User: How does a small binder cover a site that mixes greasy and charged side chains, spread over a helix and neighbouring loops? The target is a phage tail assembly chaperone from Enterobacteriaceae, possibly one domain of it, and the binder has 90 residues.

Target sequence: MIKINAEKLNEIRAEEVRQRRDMLLAASDWVVLRAQETGEPVDKEWAEYRQNLRDISEQAGYPFKIHWPGQPSS

Starting binder: SEEEAQLFESMMILIRRKAPGMSDDEFDTMGDITEEFINTYMDKEVKTRRELRKEAAKVIANIVDDEDLKERKLDLFVDAMAELVDVEPD

In silico complex, binder last:
Amino acid sequence: MIKINAEKLNEIRAEEVRQRRDMLLAASDWVVLRAQETGEPVDKEWAEYRQNLRDISEQAGYPFKIHWPGQPSS
Amino acid sequence: SEEEAQLFESMMILIRRKAPGMSDDEFDTMGDITEEFINTYMDKEVKTRRELRKEAAKVIANIVDDEDLKERKLDLFVDAMAELVDVEPD
């Protein structure tokens, strides 16, 4: 029987989750730039979205079952 | 099984990373190869990379007709699968 390396499966999946998180954070960086240009704080809904992304590894299902936060309506 | 589903997902992640310029058609073919291998060959006695390659070649021969493309796909499959299953180097 072929034996699966469970630690490696976890490592591969965790890296994929981190890469998606980083992509989603980068795609929403405009919110920070807009706040800087207007002198206004980052919108609360966007700040919560980005915080949930930063905390993605704290989910109970990490790294195999992830509930990705929904992007706020702008 | 759940672990086999996770193996499939990790294989597709590794294949994409190892061959980032791969066409969607070739990626789909690699998925077919991986699914067939997992469904049919996980009960085989495989302890070395050479033995893994031997069993994988059977799957690829059933799915891929072009001899030149077989070797590329075989190399890629074995490189990825050898990271995810316990096999010894030759």

Model: It has to shield nonpolar surface from water while leaving charges and backbone groups with suitable partners. Every structure and effect described here comes from computer prediction, not measurement. Each round makes changes to the best binder so far, the template, and is compared with it.

User: The first round is L84R/D86Q. Binder L84 lies against target K8, L9 and I12 and shares a backbone hydrogen bond with N5, while binder D86 touches target K3 and bonds to its backbone. What happens?

Model: The pair is predicted to be severely damaging, so the starting design remains the template. No reliable bound arrangement emerges. Arginine may be a poor match for the nonpolar target L9 and I12, but the two changes cannot be separated.

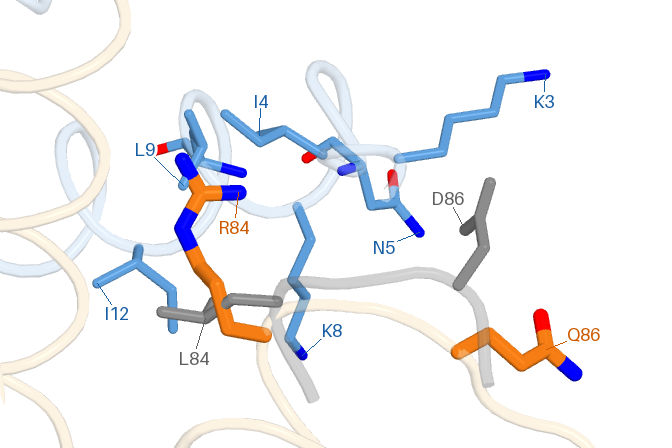
L84R/D86Q laid onto the earlier pose, with old side chains gray, new ones orange, and target K3, I4, N5, K8, L9 and I12 blue. Dashes in these pictures mark polar contacts in a single prediction; only those that persist from model to model count as bonds in the text.

User: What about R17W? This arginine in the binder's first helix touches target E15 and forms a salt bridge with E16.

Model: It comes out ahead in the prediction and becomes the template. Tryptophan rests against target I12, E15, E16 and Q19. Its broad ring probably covers enough hydrocarbon, including the stems of the polar side chains, to outweigh the lost bridge.

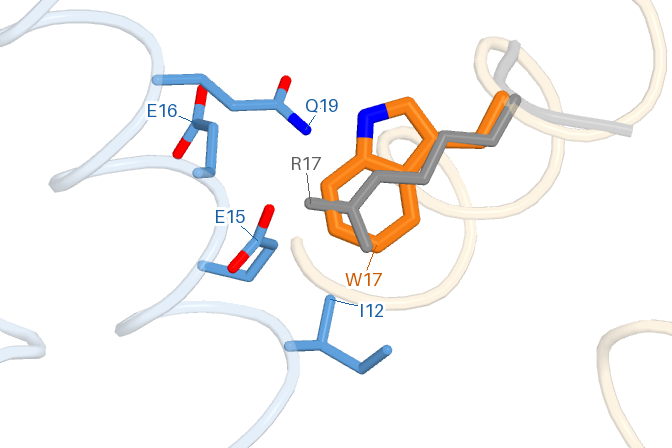
R17W beside target I12, E15, E16 and Q19.

User: E83, in the binder's fourth helix, has a salt bridge with target K8. How does E83L fare?

Model: The predicted effect is neutral, and the template stays. Leucine only grazes target K8, suggesting that the bridge adds little, perhaps because water competes for both charges.

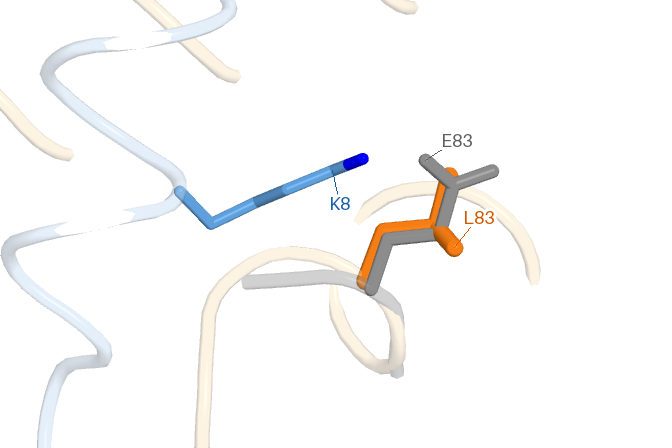
E83L beside target K8.

User: And E9D/Y41E? E9 in the binder's first helix brushes target R13, and binder loop residue Y41 brushes target I2.

Model: The pair is predicted to be tolerated, but is not kept. D9 has no lasting contact, and E41 still skims target I2. Both positions seem peripheral.

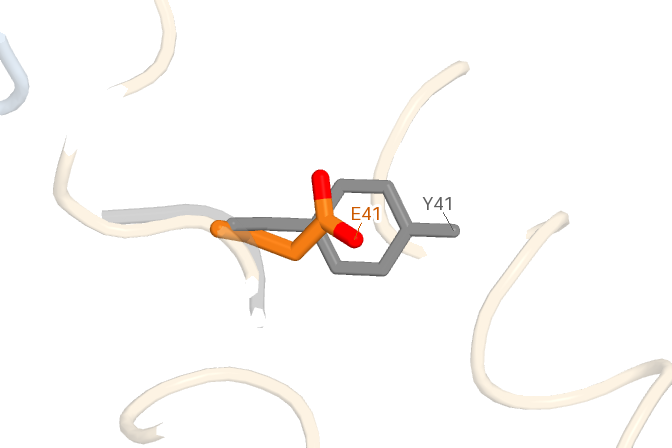
Y41E, with no target residue near enough to be drawn.

User: Binder loop residue K44 makes a backbone hydrogen bond with target M1. What does K44W do?

Model: It falls far behind in the prediction and is dropped. W44 bonds to the backbones of target M1 and I2, and binder L84 gains contact with target I12. However, binder M42 and V46 lose their packing against target I2, as does binder S10 against target I12. The bulky ring may rearrange the loop at a cost that another hydrogen bond cannot repay.

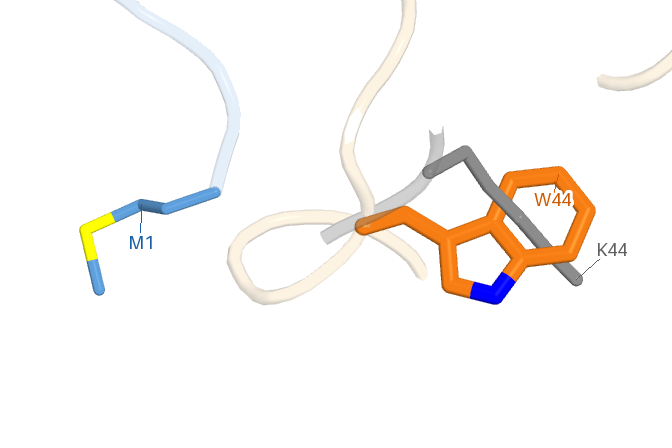
K44W beside target M1.

User: What if Y41, with its faint contact to target I2, takes the change Y41V?

Model: That comes out level in the prediction, so tyrosine stays. Valine also just grazes target I2. With aromatic, acidic and branched residues faring alike, this position appears permissive.

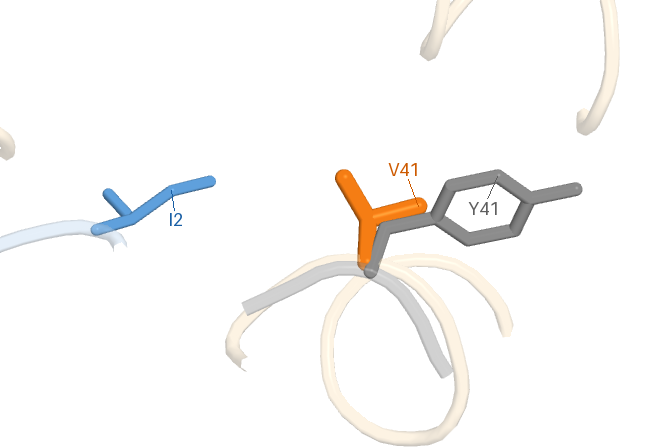
Y41V beside target I2.

User: Next is I13K/W17Y, in the first helix. Binder I13 touches target I12 and E16, and binder W17 covers target I12, E15, E16 and Q19.

Model: The predicted effect is strongly negative, and neither change is kept. The binder cannot be placed with confidence, so its new contacts are unknown. A charge near target I12 and a smaller ring could each weaken the nonpolar cover there.

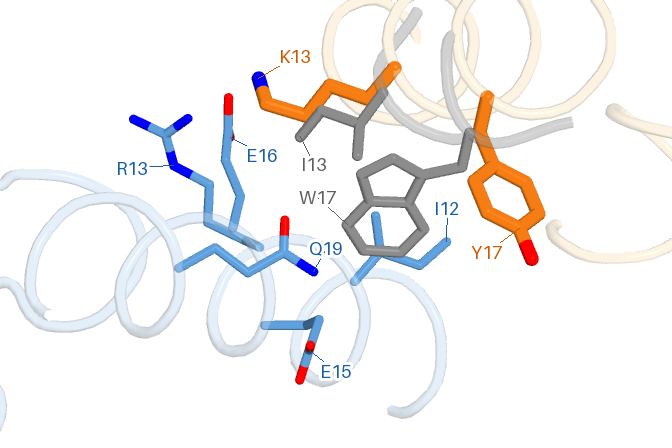
I13K/W17Y with target I12, R13, E15, E16 and Q19.

User: How about E4L/Q6R, earlier in that helix? E4 hardly reaches target I4, while Q6 leans on target F64.

Model: Together they are predicted to be advantageous, and both enter the template. L4 remains marginal to target I4, and R6 still leans on target F64, so the contacts do not explain the gain. Arginine can interact favorably with an aromatic ring, but neither change can be credited alone.

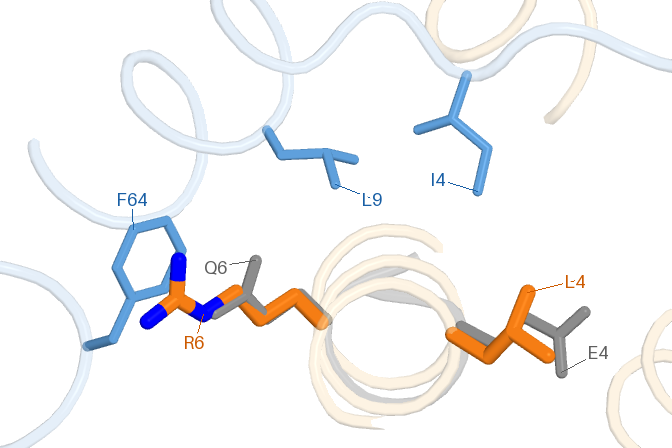
E4L/Q6R with target I4, L9 and F64.

User: F37, in the binder's second helix, sits against target I2. What follows from F37I?

Model: It comes out behind in the prediction, so phenylalanine stays. I37 makes no consistent target contact, and binder I13 loses a contact with target R13. Isoleucine is nonpolar too, but apparently lacks the reach.

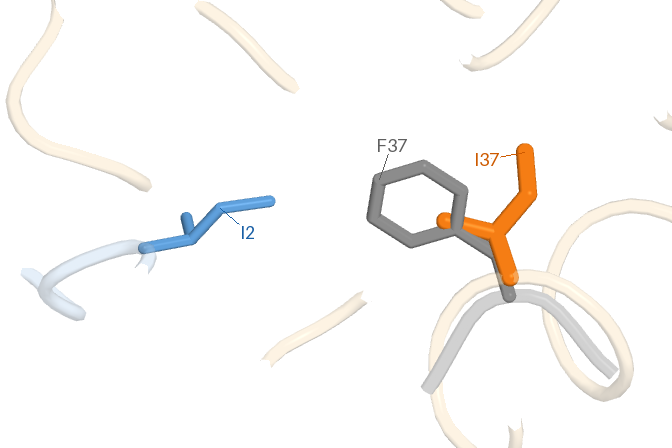
F37I beside target I2.

User: And L7W, where the first helix meets target I4?

Model: This change is predicted to be highly damaging and is discarded. W7 touches target I2 and I4, while binder M42 loses its packing on both and its backbone bond to I2. Binder K44 now bonds to that backbone, and binder S10 and E83 gain packing on target L9 and K8, respectively. The ring probably crowds out M42, and the new contacts do not compensate.

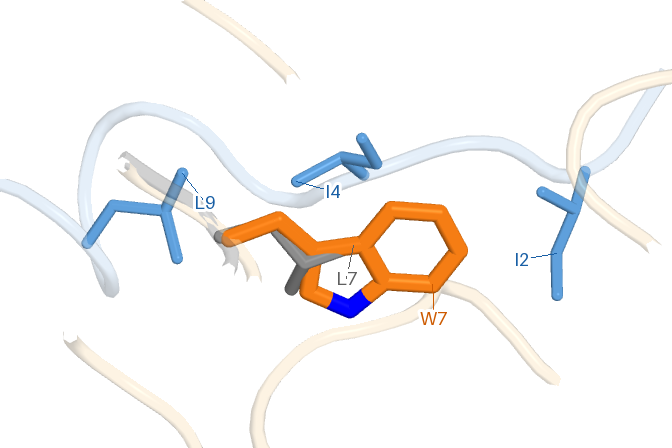
L7W with target I2, I4 and L9.

User: What about S10V/K73Y? S10 in the first helix touches target I12, and K73 in the fourth has no regular target contact.

Model: The predicted effect is positive, and both changes are carried forward. V10 nestles against target L9, I12 and F64, while Y73 stays off the interface. Valine plausibly fills a nonpolar patch better than serine, though its contribution is not isolated. Elsewhere, binder E9 gains a salt bridge with target R13 and nears the like-charged E16. Binder W17 loses target Q19, and target K8 loses its bridge to binder E83 and its packing with L84.

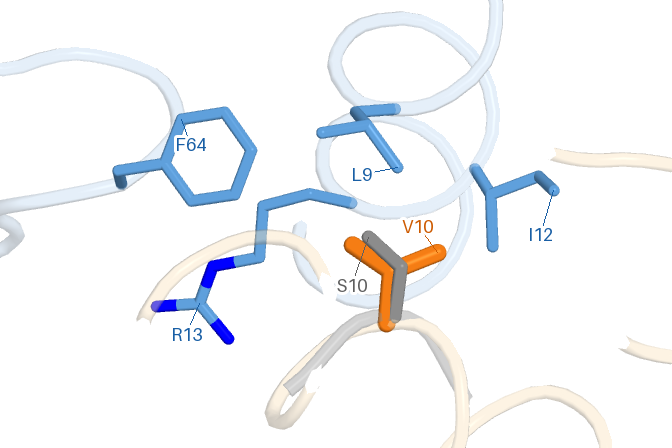
S10V with target L9, I12, R13 and F64.

User: Now E83D/D86N. In this template E83 skims target K8 and I12, and loop residue D86 still touches target K3 and bonds to its backbone.

Model: The prediction shows little difference, and the template stands. D83 brushes target K8, while N86 keeps the backbone bond to target K3 without the packing. That bond needs no particular side-chain charge, which may explain the tolerance.

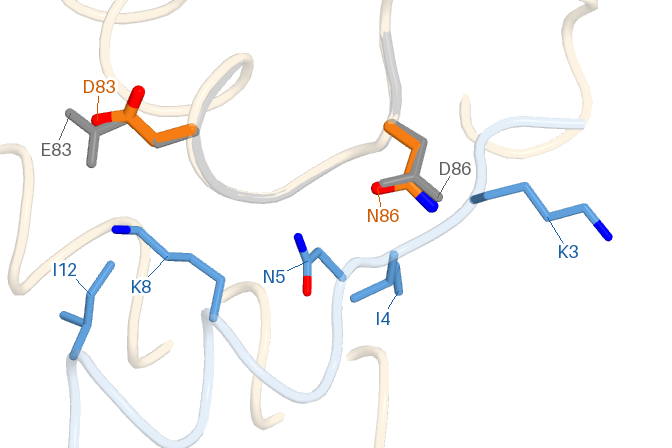
E83D/D86N with target K3, I4, N5, K8 and I12.

User: With binder E9 now bridging to target R13 and close to target E16, what does E9D do alone?

Model: It is predicted to be tolerated, without being adopted. The shorter aspartate holds no steady contact. Losing an attraction and a repulsion together may roughly cancel, or both may be weak.

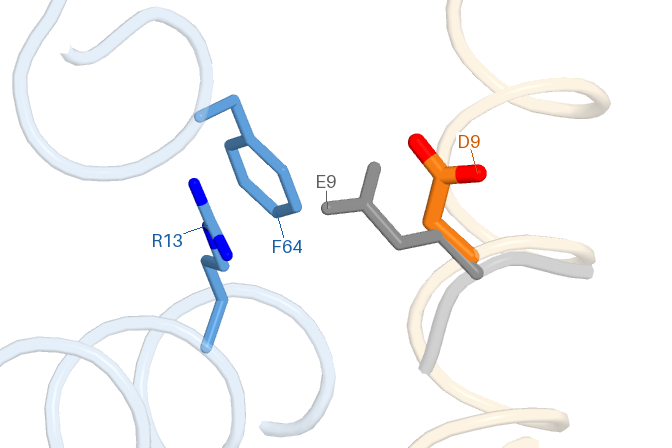
E9D with target R13 and F64.

User: And E3Q/E83L? E3 in the first helix rests on target I4, and E83 lightly touches target K8 and I12.

Model: The predicted effect is neutral, leaving the template as it is. Q3 still rests on target I4, and L83 grazes target K8. Glutamine matches glutamate in length, so the contact at position 3 probably depends little on charge.

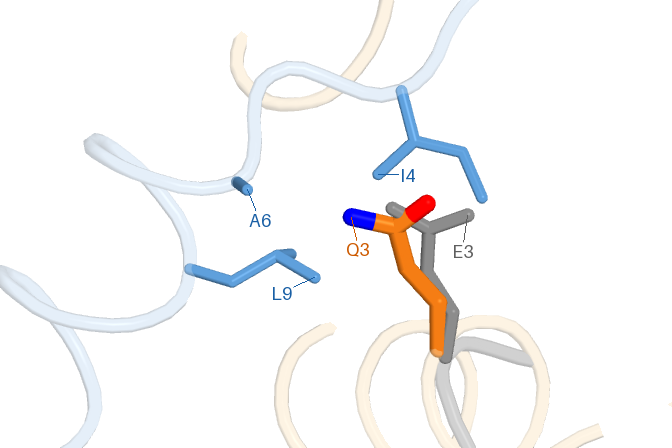
E3Q with target I4, A6 and L9.

User: How does D43T/E83A fare? Binder loop residue D43 brushes target M1, as E83 does target K8 and I12.

Model: It draws level in the prediction and is not retained. T43 and A83 just reach target M1 and K8, respectively. Neither acid appears to contribute much.

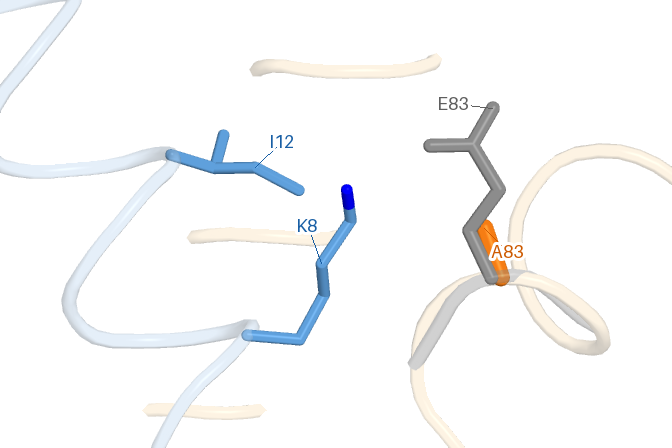
E83A with target K8 and I12.

User: What about L84Y? The template's leucine touches target L9 and has the backbone bond to target N5.

Model: Tyrosine is predicted to be damaging, so leucine stays. Y84 keeps the bond and contacts target I4, K8, L9 and I12. Binder L7 gains target L9 and binder W17 regains target Q19, but binder E3 loses target I4. The wider contact does not explain the decline; perhaps the ring or its hydroxyl fits awkwardly.

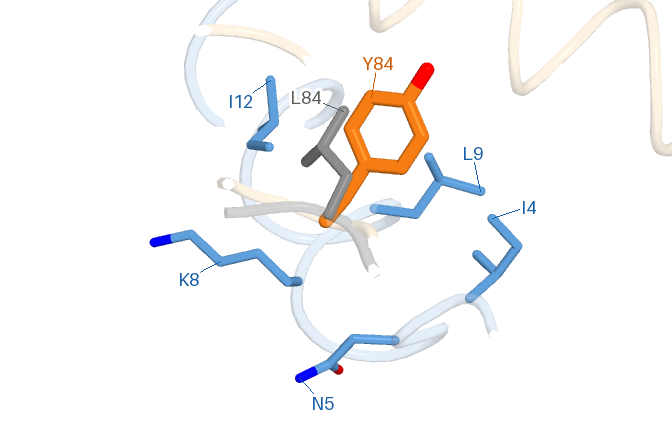
L84Y with target I4, N5, K8, L9 and I12.

User: Consider I13V/L14D in the first helix. Binder I13 lies against target I12, R13 and E16, and binder L14 against target I12.

Model: The pair lands far behind in the prediction and is set aside. V13 retains only target E16 and D14 scarcely meets target I12, although binder L84 regains target K8. Uncovering target I12 and placing a carboxylate nearby probably both cost something, in unknown shares.

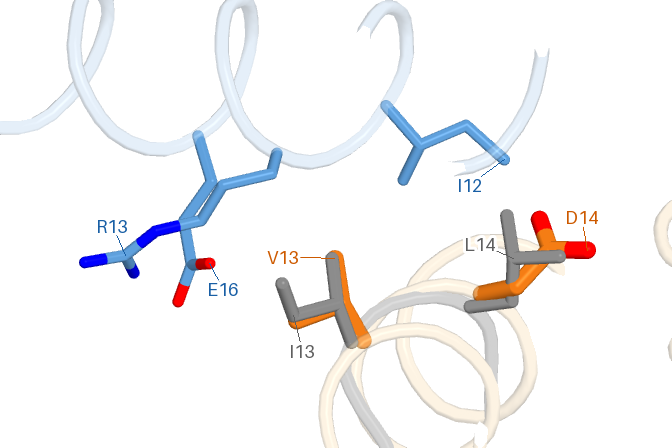
I13V/L14D with target I12, R13 and E16.

User: And E3D/V85F? Binder E3 touches target I4, and binder loop residue V85 touches target I2.

Model: Here the predicted effect is negative, and the template holds. D3 leaves target I4 and only brushes L9. F85 reaches target I2 and I4, but binder D86 loses both its backbone bond and its packing with target K3. The ring may displace the loop, though the shorter D3 could also contribute.

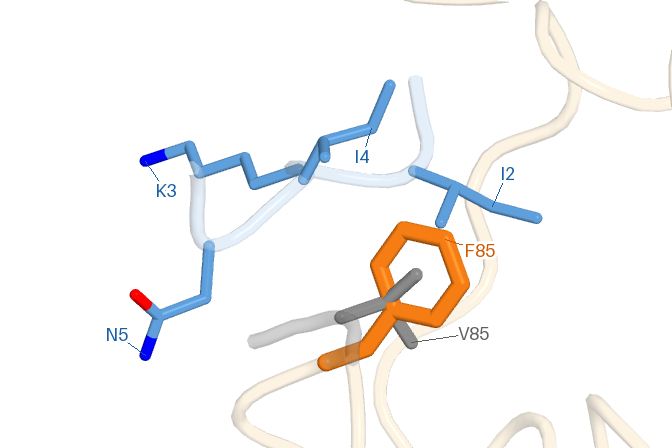
V85F with target I2, K3, I4 and N5.

User: Which design is best overall?

Model: The one carrying E4L/Q6R/S10V/R17W/K73Y. It comes out far ahead of the start in the prediction, with a confidently modelled interface.

Its sequence: SEELARLFEVMMILIRWKAPGMSDDEFDTMGDITEEFINTYMDKEVKTRRELRKEAAKVIANIVDDEDLKERYLDLFVDAMAELVDVEPD

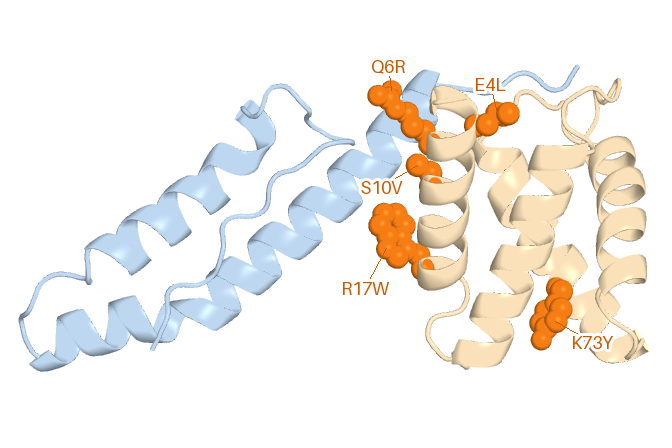
The whole final complex, with the target pale blue, the binder pale orange and side chains that differ from the start as orange spheres.

User: So what does this target want from a binder?

Model: The predictions favor closely fitted nonpolar cover in two areas. Around target L9 and I12, that means a small branched residue at binder position 10, aliphatic I13, L14 and L84, and a broad ring at 17. Binder R6 meets target F64 nearby, though its benefit, like that of V10, is seen only in a paired change.

Along the target's opening loop, they favor backbone hydrogen bonds from binder positions 42, 44, 84 and 86, with binder L7, F37, M42, V46 and V85 enclosing target I2 and I4. Position 37 seems to need phenylalanine's reach, whereas 9, 41, 43 and 83 accept the replacements tried.

They disfavor designs that put charges at binder positions 13, 14 or 84, although each such change has a companion. They also disfavor large rings at 7, 44, 84 and possibly 85, where new contacts come at the expense of existing packing or backbone bonds.